The starting design is a 93-residue minibinder containing both helix and strand, and the modelling finds no reliable way to seat it on its target, an Alba-like domain-containing DNA/RNA-binding protein from Thermofilum. Every structure and every verdict on binding here is a prediction drawn from a modelled interface, with nothing measured.

Target sequence: MVVALSSRDKDVIIIGEKSPGSYALEVLHRFRSGGKRIVLKAYGHNISKAAYVAETLRRVTGGKAAYCRIALNSEELGEETEEKCVPTIEIEMLYEG

Starting binder sequence: SELSKSEIERFGLLLFVGLTFLPKGLSAEFDAKTGTLTIGGQRVVVSEDDMREFLEQFREARRRADAEDEDDEEDLRKVASNFIDRLLARLRQ

The two are predicted to dock like this:
Amino acid sequence: MVVALSSRDKDVIIIGEKSPGSYALEVLHRFRSGGKRIVLKAYGHNISKAAYVAETLRRVTGGKAAYCRIALNSEELGEETEEKCVPTIEIEMLYEG
Amino acid sequence: SELSKSEIERFGLLLFVGLTFLPKGLSAEFDAKTGTLTIGGQRVVVSEDDMREFLEQFREARRRADAEDEDDEEDLRKVASNFIDRLLARLRQ
Repeated sequence: MVVALSSRDKDVIIIGEKSPGSYALEVLHRFRSGGKRIVLKAYGHNISKAAYVAETLRRVTGGKAAYCRIALNSEELGEETEEKCVPTIEIEMLYEG
Repeated sequence: SELSKSEIERFGLLLFVGLTFLPKGLSAEFDAKTGTLTIGGQRVVVSEDDMREFLEQFREARRRADAEDEDDEEDLRKVASNFIDRLLARLRQ
């Protein structure tokens, strides 16, 4: 599979099957490298993991990583015959460090 | 009349984790800076008292379910659903 990612995708982390700690560490590395904004995006059963990652980041940074926008939506991700809509979350965080 | 930054952030996170179990077709967004909640295209200002009540109800629900076999997401879903139902009921008037 060829992945053609733009520079805009750098701000989005899609929460999947990795551990919450792995995602938190990846975000912390981005913040330490000068990043100021990240969006955690998750689908279905991964939504609670995304919330856990965001809370972990808020705690370990002493509040320097903070939620500025939280959105819940529905997206059509499955095939027409099985899954028409899946709940999604986007947690936008800003880093003031 | 200000909630702490931590309390506002906790409110938003807990509410939206609870909302993941609402019927499909609903969208919602919370802006922590303005305290503005949008549900299904309707804008609802969530007062400081509303946020405190939500956080207190969740804390009380957790205390009643004080057991190691409890499902944390189930408690959160119930509190969030009741909270949204009350807000939407106010808008129907």

Each step alters the baseline, the best design so far. What happens when the starting design takes S6H and E9I in its first helix, where neither Ser6 nor Glu9 can be assigned a target partner?

The pair scores below the baseline and is dropped. The variant has no dependable placement either, so contacts cannot explain the decline.

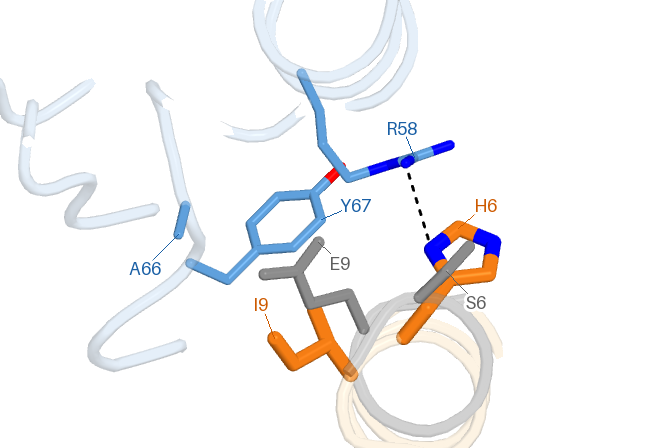
Binder substitutions S6H and E9I, with old side chains in gray, new ones in orange, and target residues Arg58, Ala66 and Tyr67 in blue. Each close-up shows one of several predicted models, with close polar atoms joined by dashes; the description keeps to bonds found in a majority of the models.

How does the binder fare with L13Y in the first helix and F30V in the first strand, two more positions whose contacts are undefined?

Together they are expected to reduce affinity, and the starting design stays. One adds an aromatic ring and the other removes one, but the binding mode remains unresolved and neither can be singled out.

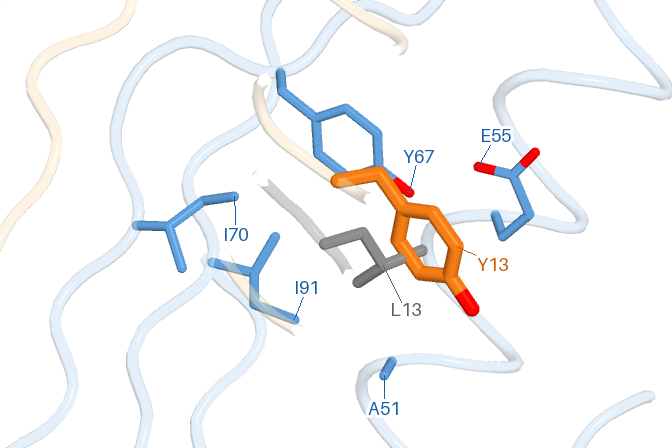
L13Y, shown with target residues Ala51, Glu55, Tyr67, Ile70 and Ile91.

Binder Phe16, in the first helix, likewise has no established partner. What does F16I do?

It scores far above the baseline and is carried forward. The binder now takes up a defined position, with its Ile16 against the target's Ile70, Leu72 and Ile89. These strand residues form a hydrophobic patch, which probably accommodates a compact, branched side chain better than a broad ring.

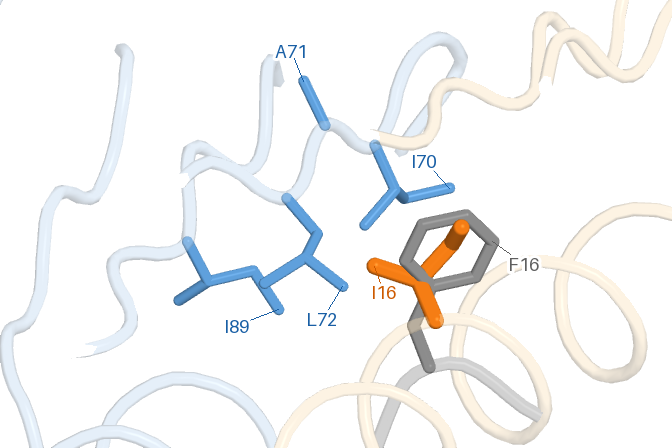
F16I beside the target's Ile70, Ala71, Leu72 and Ile89.

In the binder's first helix, Thr20 rests on target Ile47 and Leu72. In its first strand, Glu29 lies against target Arg69 and Ala71, forming a salt bridge with the arginine. What follows from T20S with E29R?

This step is expected to enhance affinity greatly, and both substitutions join F16I in the baseline. Ser20 keeps the threonine's partners, while Arg29 retains only target Ala71. Binder Asp31 takes over the packing and the salt bridge with target Arg69. Meanwhile, binder Ser6 loses a hydrogen bond to target Arg58, and binder Ala28 loses its packing against target Leu72. The smaller serine may let the helix settle better, or the relocated charge pair may have better geometry, but their effects cannot be separated.

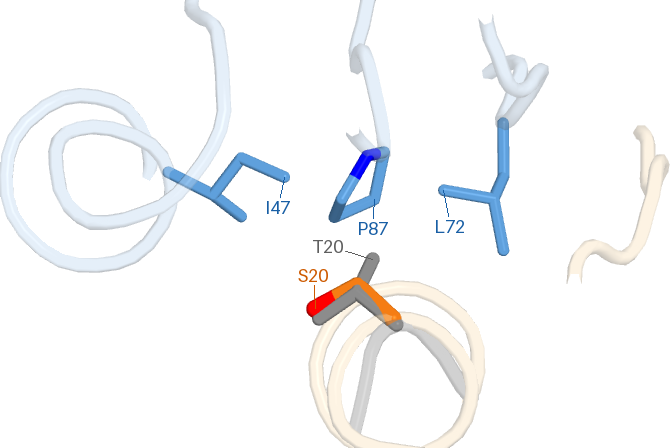
T20S with Ile47, Leu72 and Pro87 of the target.

Binder Ser6 now makes no lasting contact with the target. Does S6R change the picture?

The variant scores about level with the baseline and is not kept. Arg6 forms a salt bridge with target Glu55 but also lies against the positively charged target Arg58, so attraction and repulsion may roughly cancel.

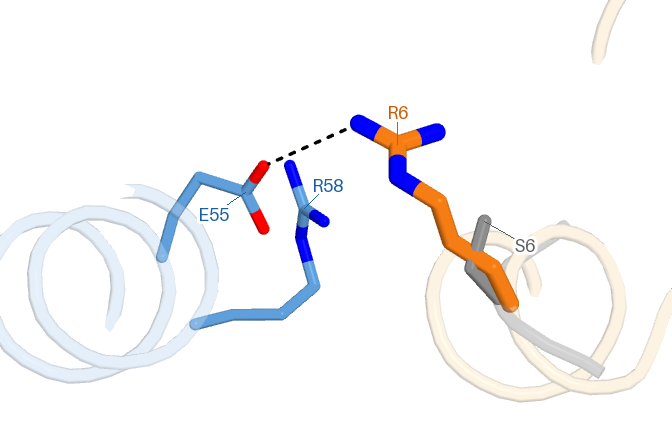
S6R and the target's Glu55 and Arg58.

What if S6R comes with L26I, at a binder loop leucine that only grazes target Leu72, Asn73 and Ser74?

Predicted affinity is essentially unchanged, and the baseline stands. Arg6 again meets the like charge of target Arg58, this time without the salt bridge, and Ile26 stays as peripheral as the leucine. Binder Leu13 loses touch with target Ile91, at no evident net cost.

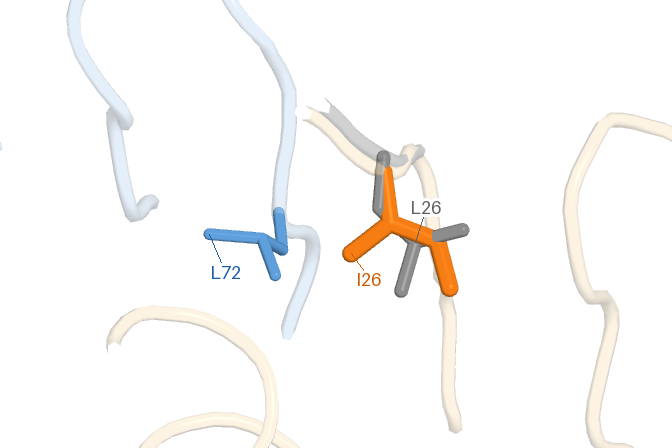
L26I, drawn with target Leu72.

Arg10, in the binder's first helix, brushes target Tyr67. How does R10K compare?

It scores much the same, so the arginine stays. Lys10 preserves the positive charge and makes only faint contact with target Glu55 and Tyr67, which suggests that little depends on the exact shape of this side chain.

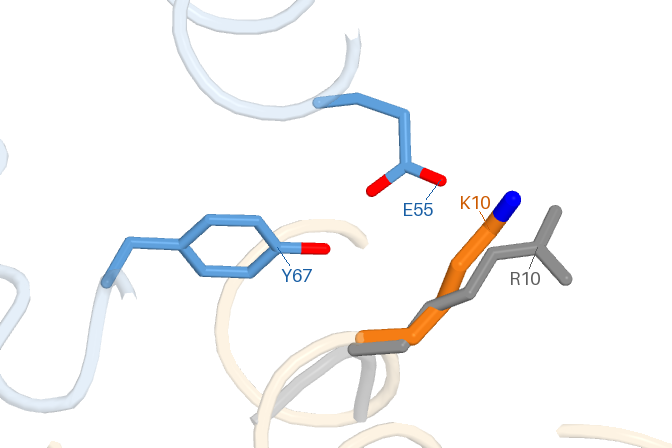
R10K near target residues Glu55 and Tyr67.

Earlier in the same helix, binder Lys5 has no regular partner on the target. What comes of K5R?

No real shift in affinity is expected, and the substitution is left behind. Arg5 is as unengaged as the lysine. Binder Glu9 picks up a contact with target Cys68, and binder Leu26 a backbone hydrogen bond to target Ser74, but these bring no discernible advantage.

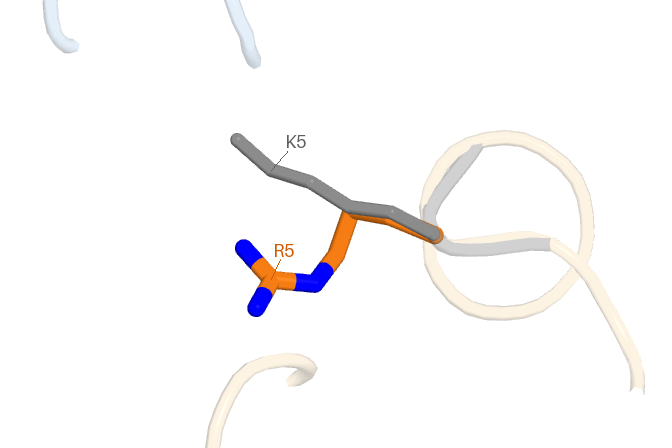
K5R on the binder, with no target residue near enough to draw.

In the binder's first strand, Ala28 hydrogen bonds backbone to backbone with target Leu72, and Asp31 holds the salt bridge to target Arg69. What is the effect of A28L with D31E?

The combination scores far below the baseline and is discarded. Leu28 keeps the backbone bond and adds packing against target Leu72, and binder Ser27 gains a hydrogen bond to target Asn73. However, Glu31 hardly reaches target Cys68 and Arg69, and binder Ala32 and Lys33 no longer nestle against that cysteine. Glutamate has the same charge as aspartate but is longer. That length, the bulk of leucine, or both may unsettle the end of the strand.

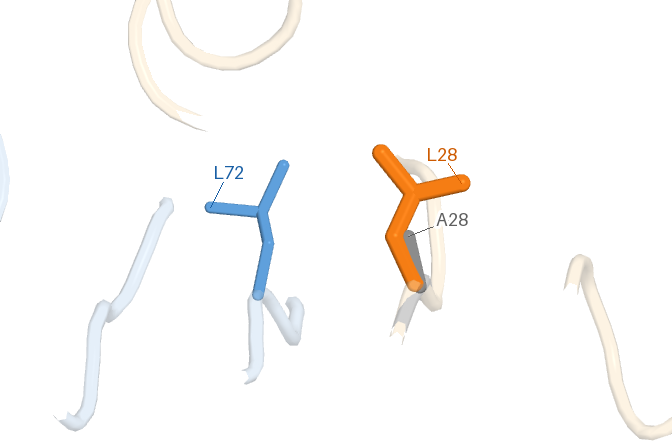
A28L alongside Leu72 of the target.

Binder Ser20 sits against target Ile47 and Leu72. How does the first helix respond to S20P?

A large reduction in affinity is expected, so serine remains. Pro20 meets target Pro87 in place of those partners, binder Leu22 comes against target Leu72, and binder Ile16 loses target Ile89. Proline lacks the backbone hydrogen bond donor that serine and threonine both have, and it probably distorts the helix where it meets the hydrophobic patch.

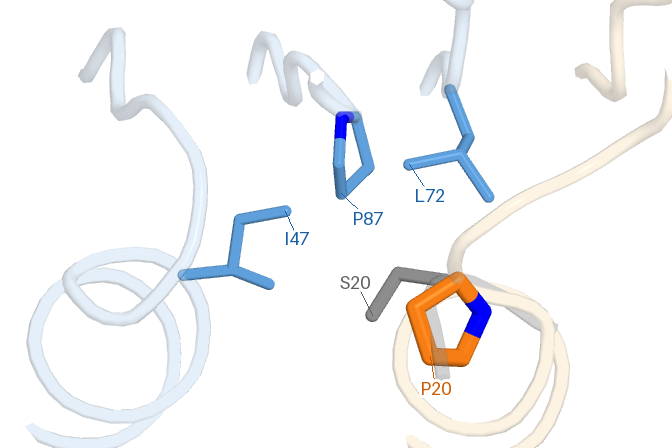
S20P among target residues Ile47, Leu72 and Pro87.

Leu13 of the binder's first helix is cradled by target Ala51, Tyr67, Ile70 and Ile91, while binder Ala28 pairs with the backbone of target Leu72. Where do L13I and A28E leave the design?

It scores far below the baseline, and neither substitution is kept. The binder can no longer be placed with confidence. Isoleucine branches closer to the backbone and may fit the pocket poorly, while glutamate would bring a charge near the nonpolar target Leu72. Either could be responsible.

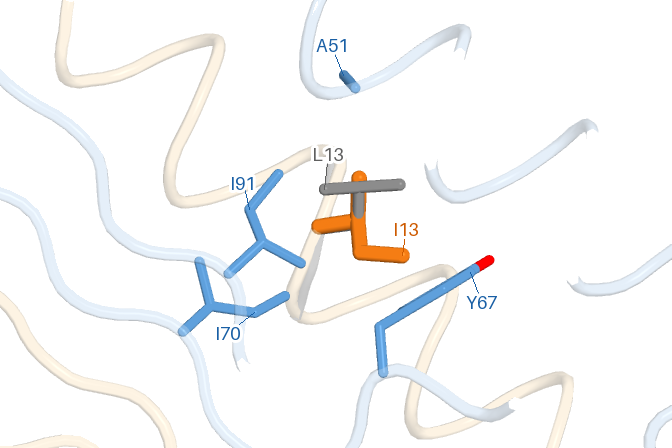
L13I, with the variant laid onto the earlier design's pose, amid target Ala51, Tyr67, Ile70 and Ile91.

Binder Leu19, in the first helix, skims target Leu72, and binder Lys33, in a loop, leans on target Cys68. What do L19I and K33R bring?

The result scores on a par with the baseline, which is retained. Ile19 makes fuller contact with target Leu72. Arg33 still meets target Cys68 but sits near the like charge of target Arg69, whose salt bridge to binder Asp31 disappears. Better packing may be offsetting poorer electrostatics.

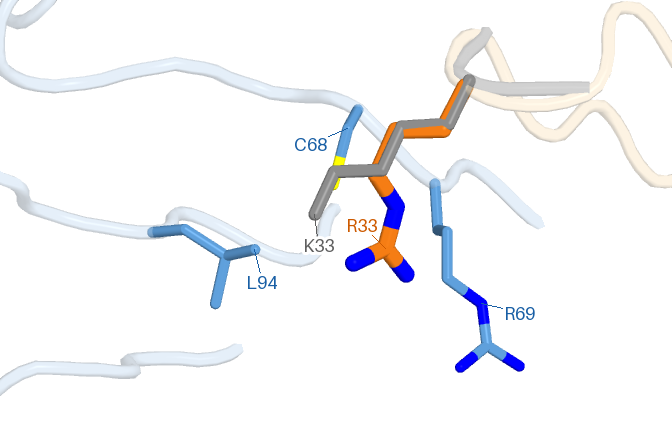
K33R with the target's Cys68, Arg69 and Leu94.

What does L26I do alone, given that this binder loop leucine lies at the fringe of target Leu72, Asn73 and Ser74?

Expected affinity holds steady, and leucine stays. Ile26 makes the same glancing contacts, so the position seems too loosely engaged for the branching of its side chain to matter.

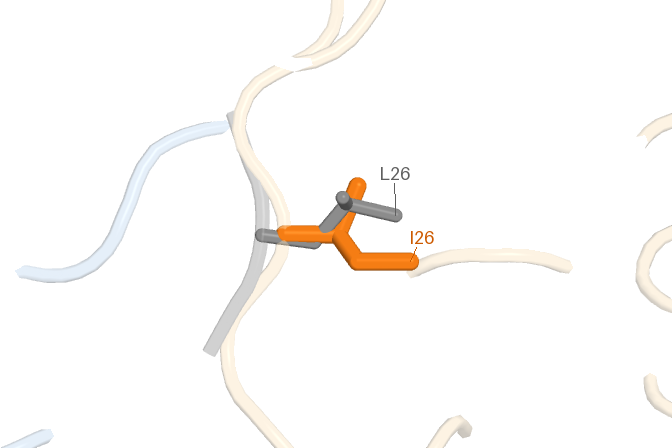
L26I in the binder loop, with no target residue within drawing range.

Binder Arg43 lies in a loop and has no persistent target contact. Does R43S make a difference?

This step scores about the same as the baseline and is not adopted. Ser43 also finds no partner, which is consistent with a position outside the interface. A hydrogen bond appears between binder Ser27 and target Asn73, without apparent benefit.

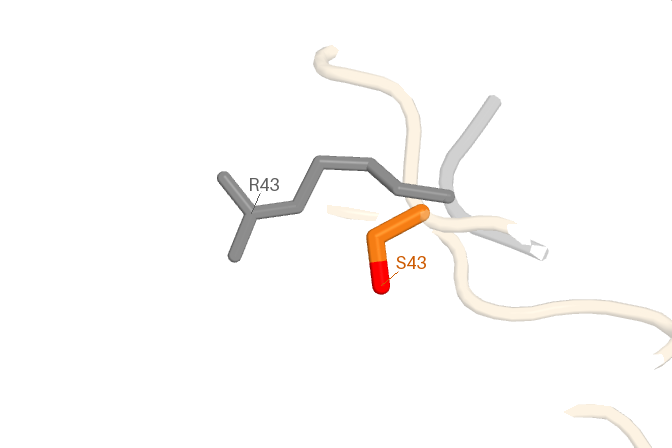
R43S, with no part of the target close enough to be shown.

Binder Leu13 reaches from the first helix to target Ala51, Tyr67, Ile70 and Ile91. What happens with L13A alone?

The substitution is expected to reduce affinity sharply and is rejected. Ala13 touches only target Tyr67 and Ile70. Binder Val17 shifts from target Ile47 to Ala51, and binder Asp31 gives up its packing and salt bridge with target Arg69, which binder Arg29 now contacts. A methyl group probably leaves the pocket underfilled, with effects that spread to the strand.

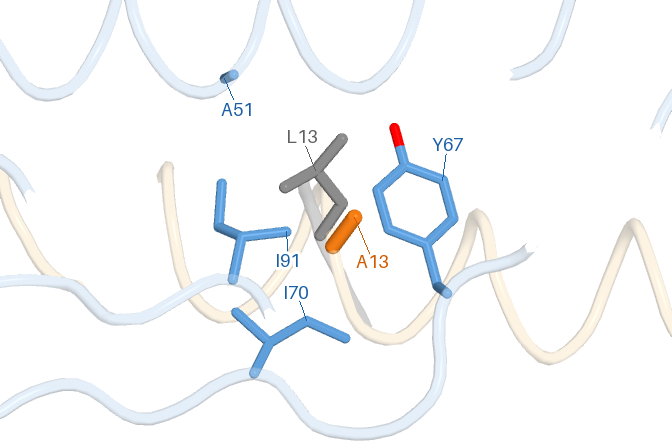
L13A and the surrounding target residues Ala51, Tyr67, Ile70 and Ile91.

Along the same helix, binder Ile16 covers target Ile70, Leu72 and Ile89, and binder Leu19 just reaches target Leu72. How do I16L and L19K perform together?

They score far below the baseline and are set aside. Leu16 keeps target Ile70 and Leu72 but trades Ile89 for Ala71, and Lys19 lies against target Leu72. Binder Glu9 gains contact with target Cys68, while binder Asp31 loses its packing against target Arg69. Leucine may match the patch less well than isoleucine, or lysine may bring charge too near a nonpolar surface. The paired change leaves this open.

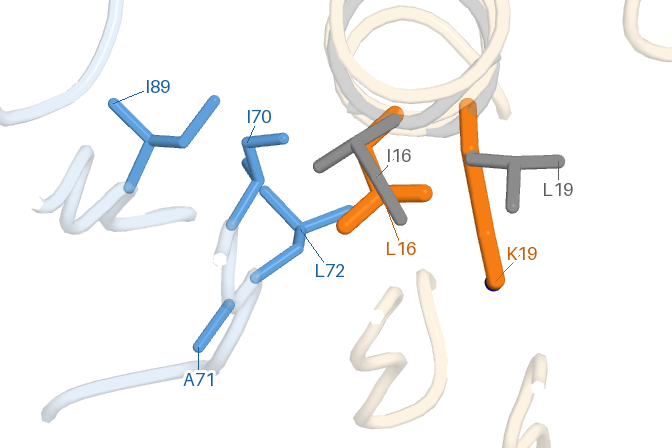
I16L and L19K facing target Ile70, Ala71, Leu72 and Ile89.

Binder Pro23, in a loop, has no stable target partner, whereas Glu73 in the binder's third helix hydrogen bonds to target Ser48. What results from P23S with E73T?

This pair is expected to reduce affinity, and the baseline holds. Ser23 remains unengaged, and the shorter Thr73 only grazes target Ser48. Binder Ser6 gains a hydrogen bond to target Arg58, binder Leu13 meets target Glu55, and binder Arg29 replaces Asp31 in packing against target Arg69. The lost bond to the target serine is a plausible cause, although removing proline could also loosen the loop.

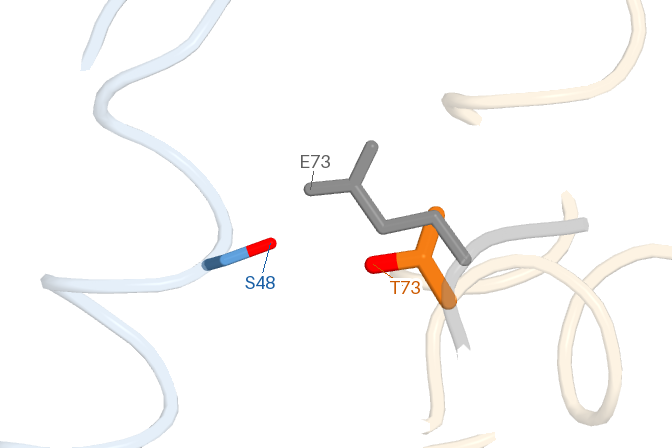
E73T next to target Ser48.

What about I16H, at the binder helix position that rests on target Ile70, Leu72 and Ile89?

Histidine scores far below isoleucine, which stays. No trustworthy binding arrangement emerges, just as with the original phenylalanine. Both flat rings may fit this patch badly, and histidine also has polar nitrogens that are costly to bury without partners.

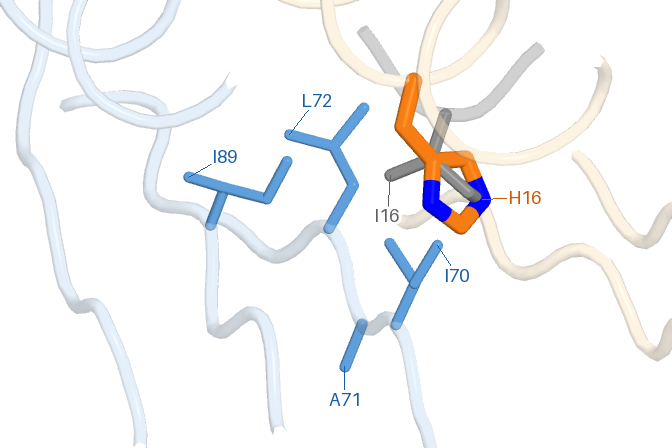
I16H, shown with Ile70, Ala71, Leu72 and Ile89 of the target.

Asp31, in the binder's first strand, lies against target Arg69 and pairs with its charge. How does D31N fare?

It is expected to reduce affinity, so aspartate is kept. Asn31 is similar in size but neutral, and it makes only marginal contact with target Cys68 and Arg69. This points to a useful role for the charge, although the salt bridge also vanishes with L19I and K33R at no net cost.

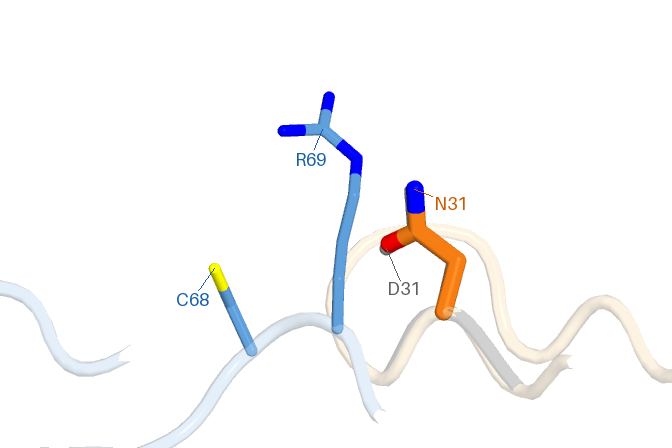
D31N beside target residues Cys68 and Arg69.

The best design overall carries F16I, T20S and E29R. It scores far above the starting design, and its interface is predicted with confidence.

Final binder sequence: SELSKSEIERFGLLLIVGLSFLPKGLSARFDAKTGTLTIGGQRVVVSEDDMREFLEQFREARRRADAEDEDDEEDLRKVASNFIDRLLARLRQ

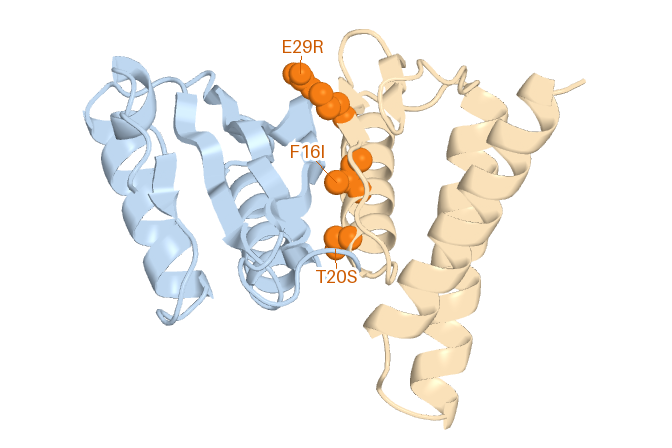
The whole final complex, with the target in pale blue, the binder in pale orange, and the side chains that differ from the start as orange spheres.

Against this target, the predictions favor a helix that lays closely fitting aliphatic side chains on the hydrophobic face. Binder Leu13 fills the space among target Ala51, Tyr67, Ile70 and Ile91, and binder Ile16 covers target Ile70, Leu72 and Ile89. Around them, binder Glu9 meets target Tyr67, binder Val17 meets target Ile47, and the small binder Ser20 fits against target Ile47 and Leu72.

They also favor pairing with the target's strand, through backbone hydrogen bonds from binder Ala28, Phe30 and Ala32 to target Leu72, Ile70 and Cys68, respectively. Binder Arg29 and Lys33 add packing against target Ala71 and Cys68. A short acidic side chain at binder position 31 suits target Arg69, and a hydrogen bond from binder Glu73 to target Ser48 may help.

In the binder, the predictions argue against rings at position 16, alanine at 13, proline at 20 and a neutral amide at 31. Larger residues at 28 are suspect, though they appear only alongside other substitutions. The conservative changes at positions 5, 10 and 26, like serine at 43, leave predicted affinity about where it is.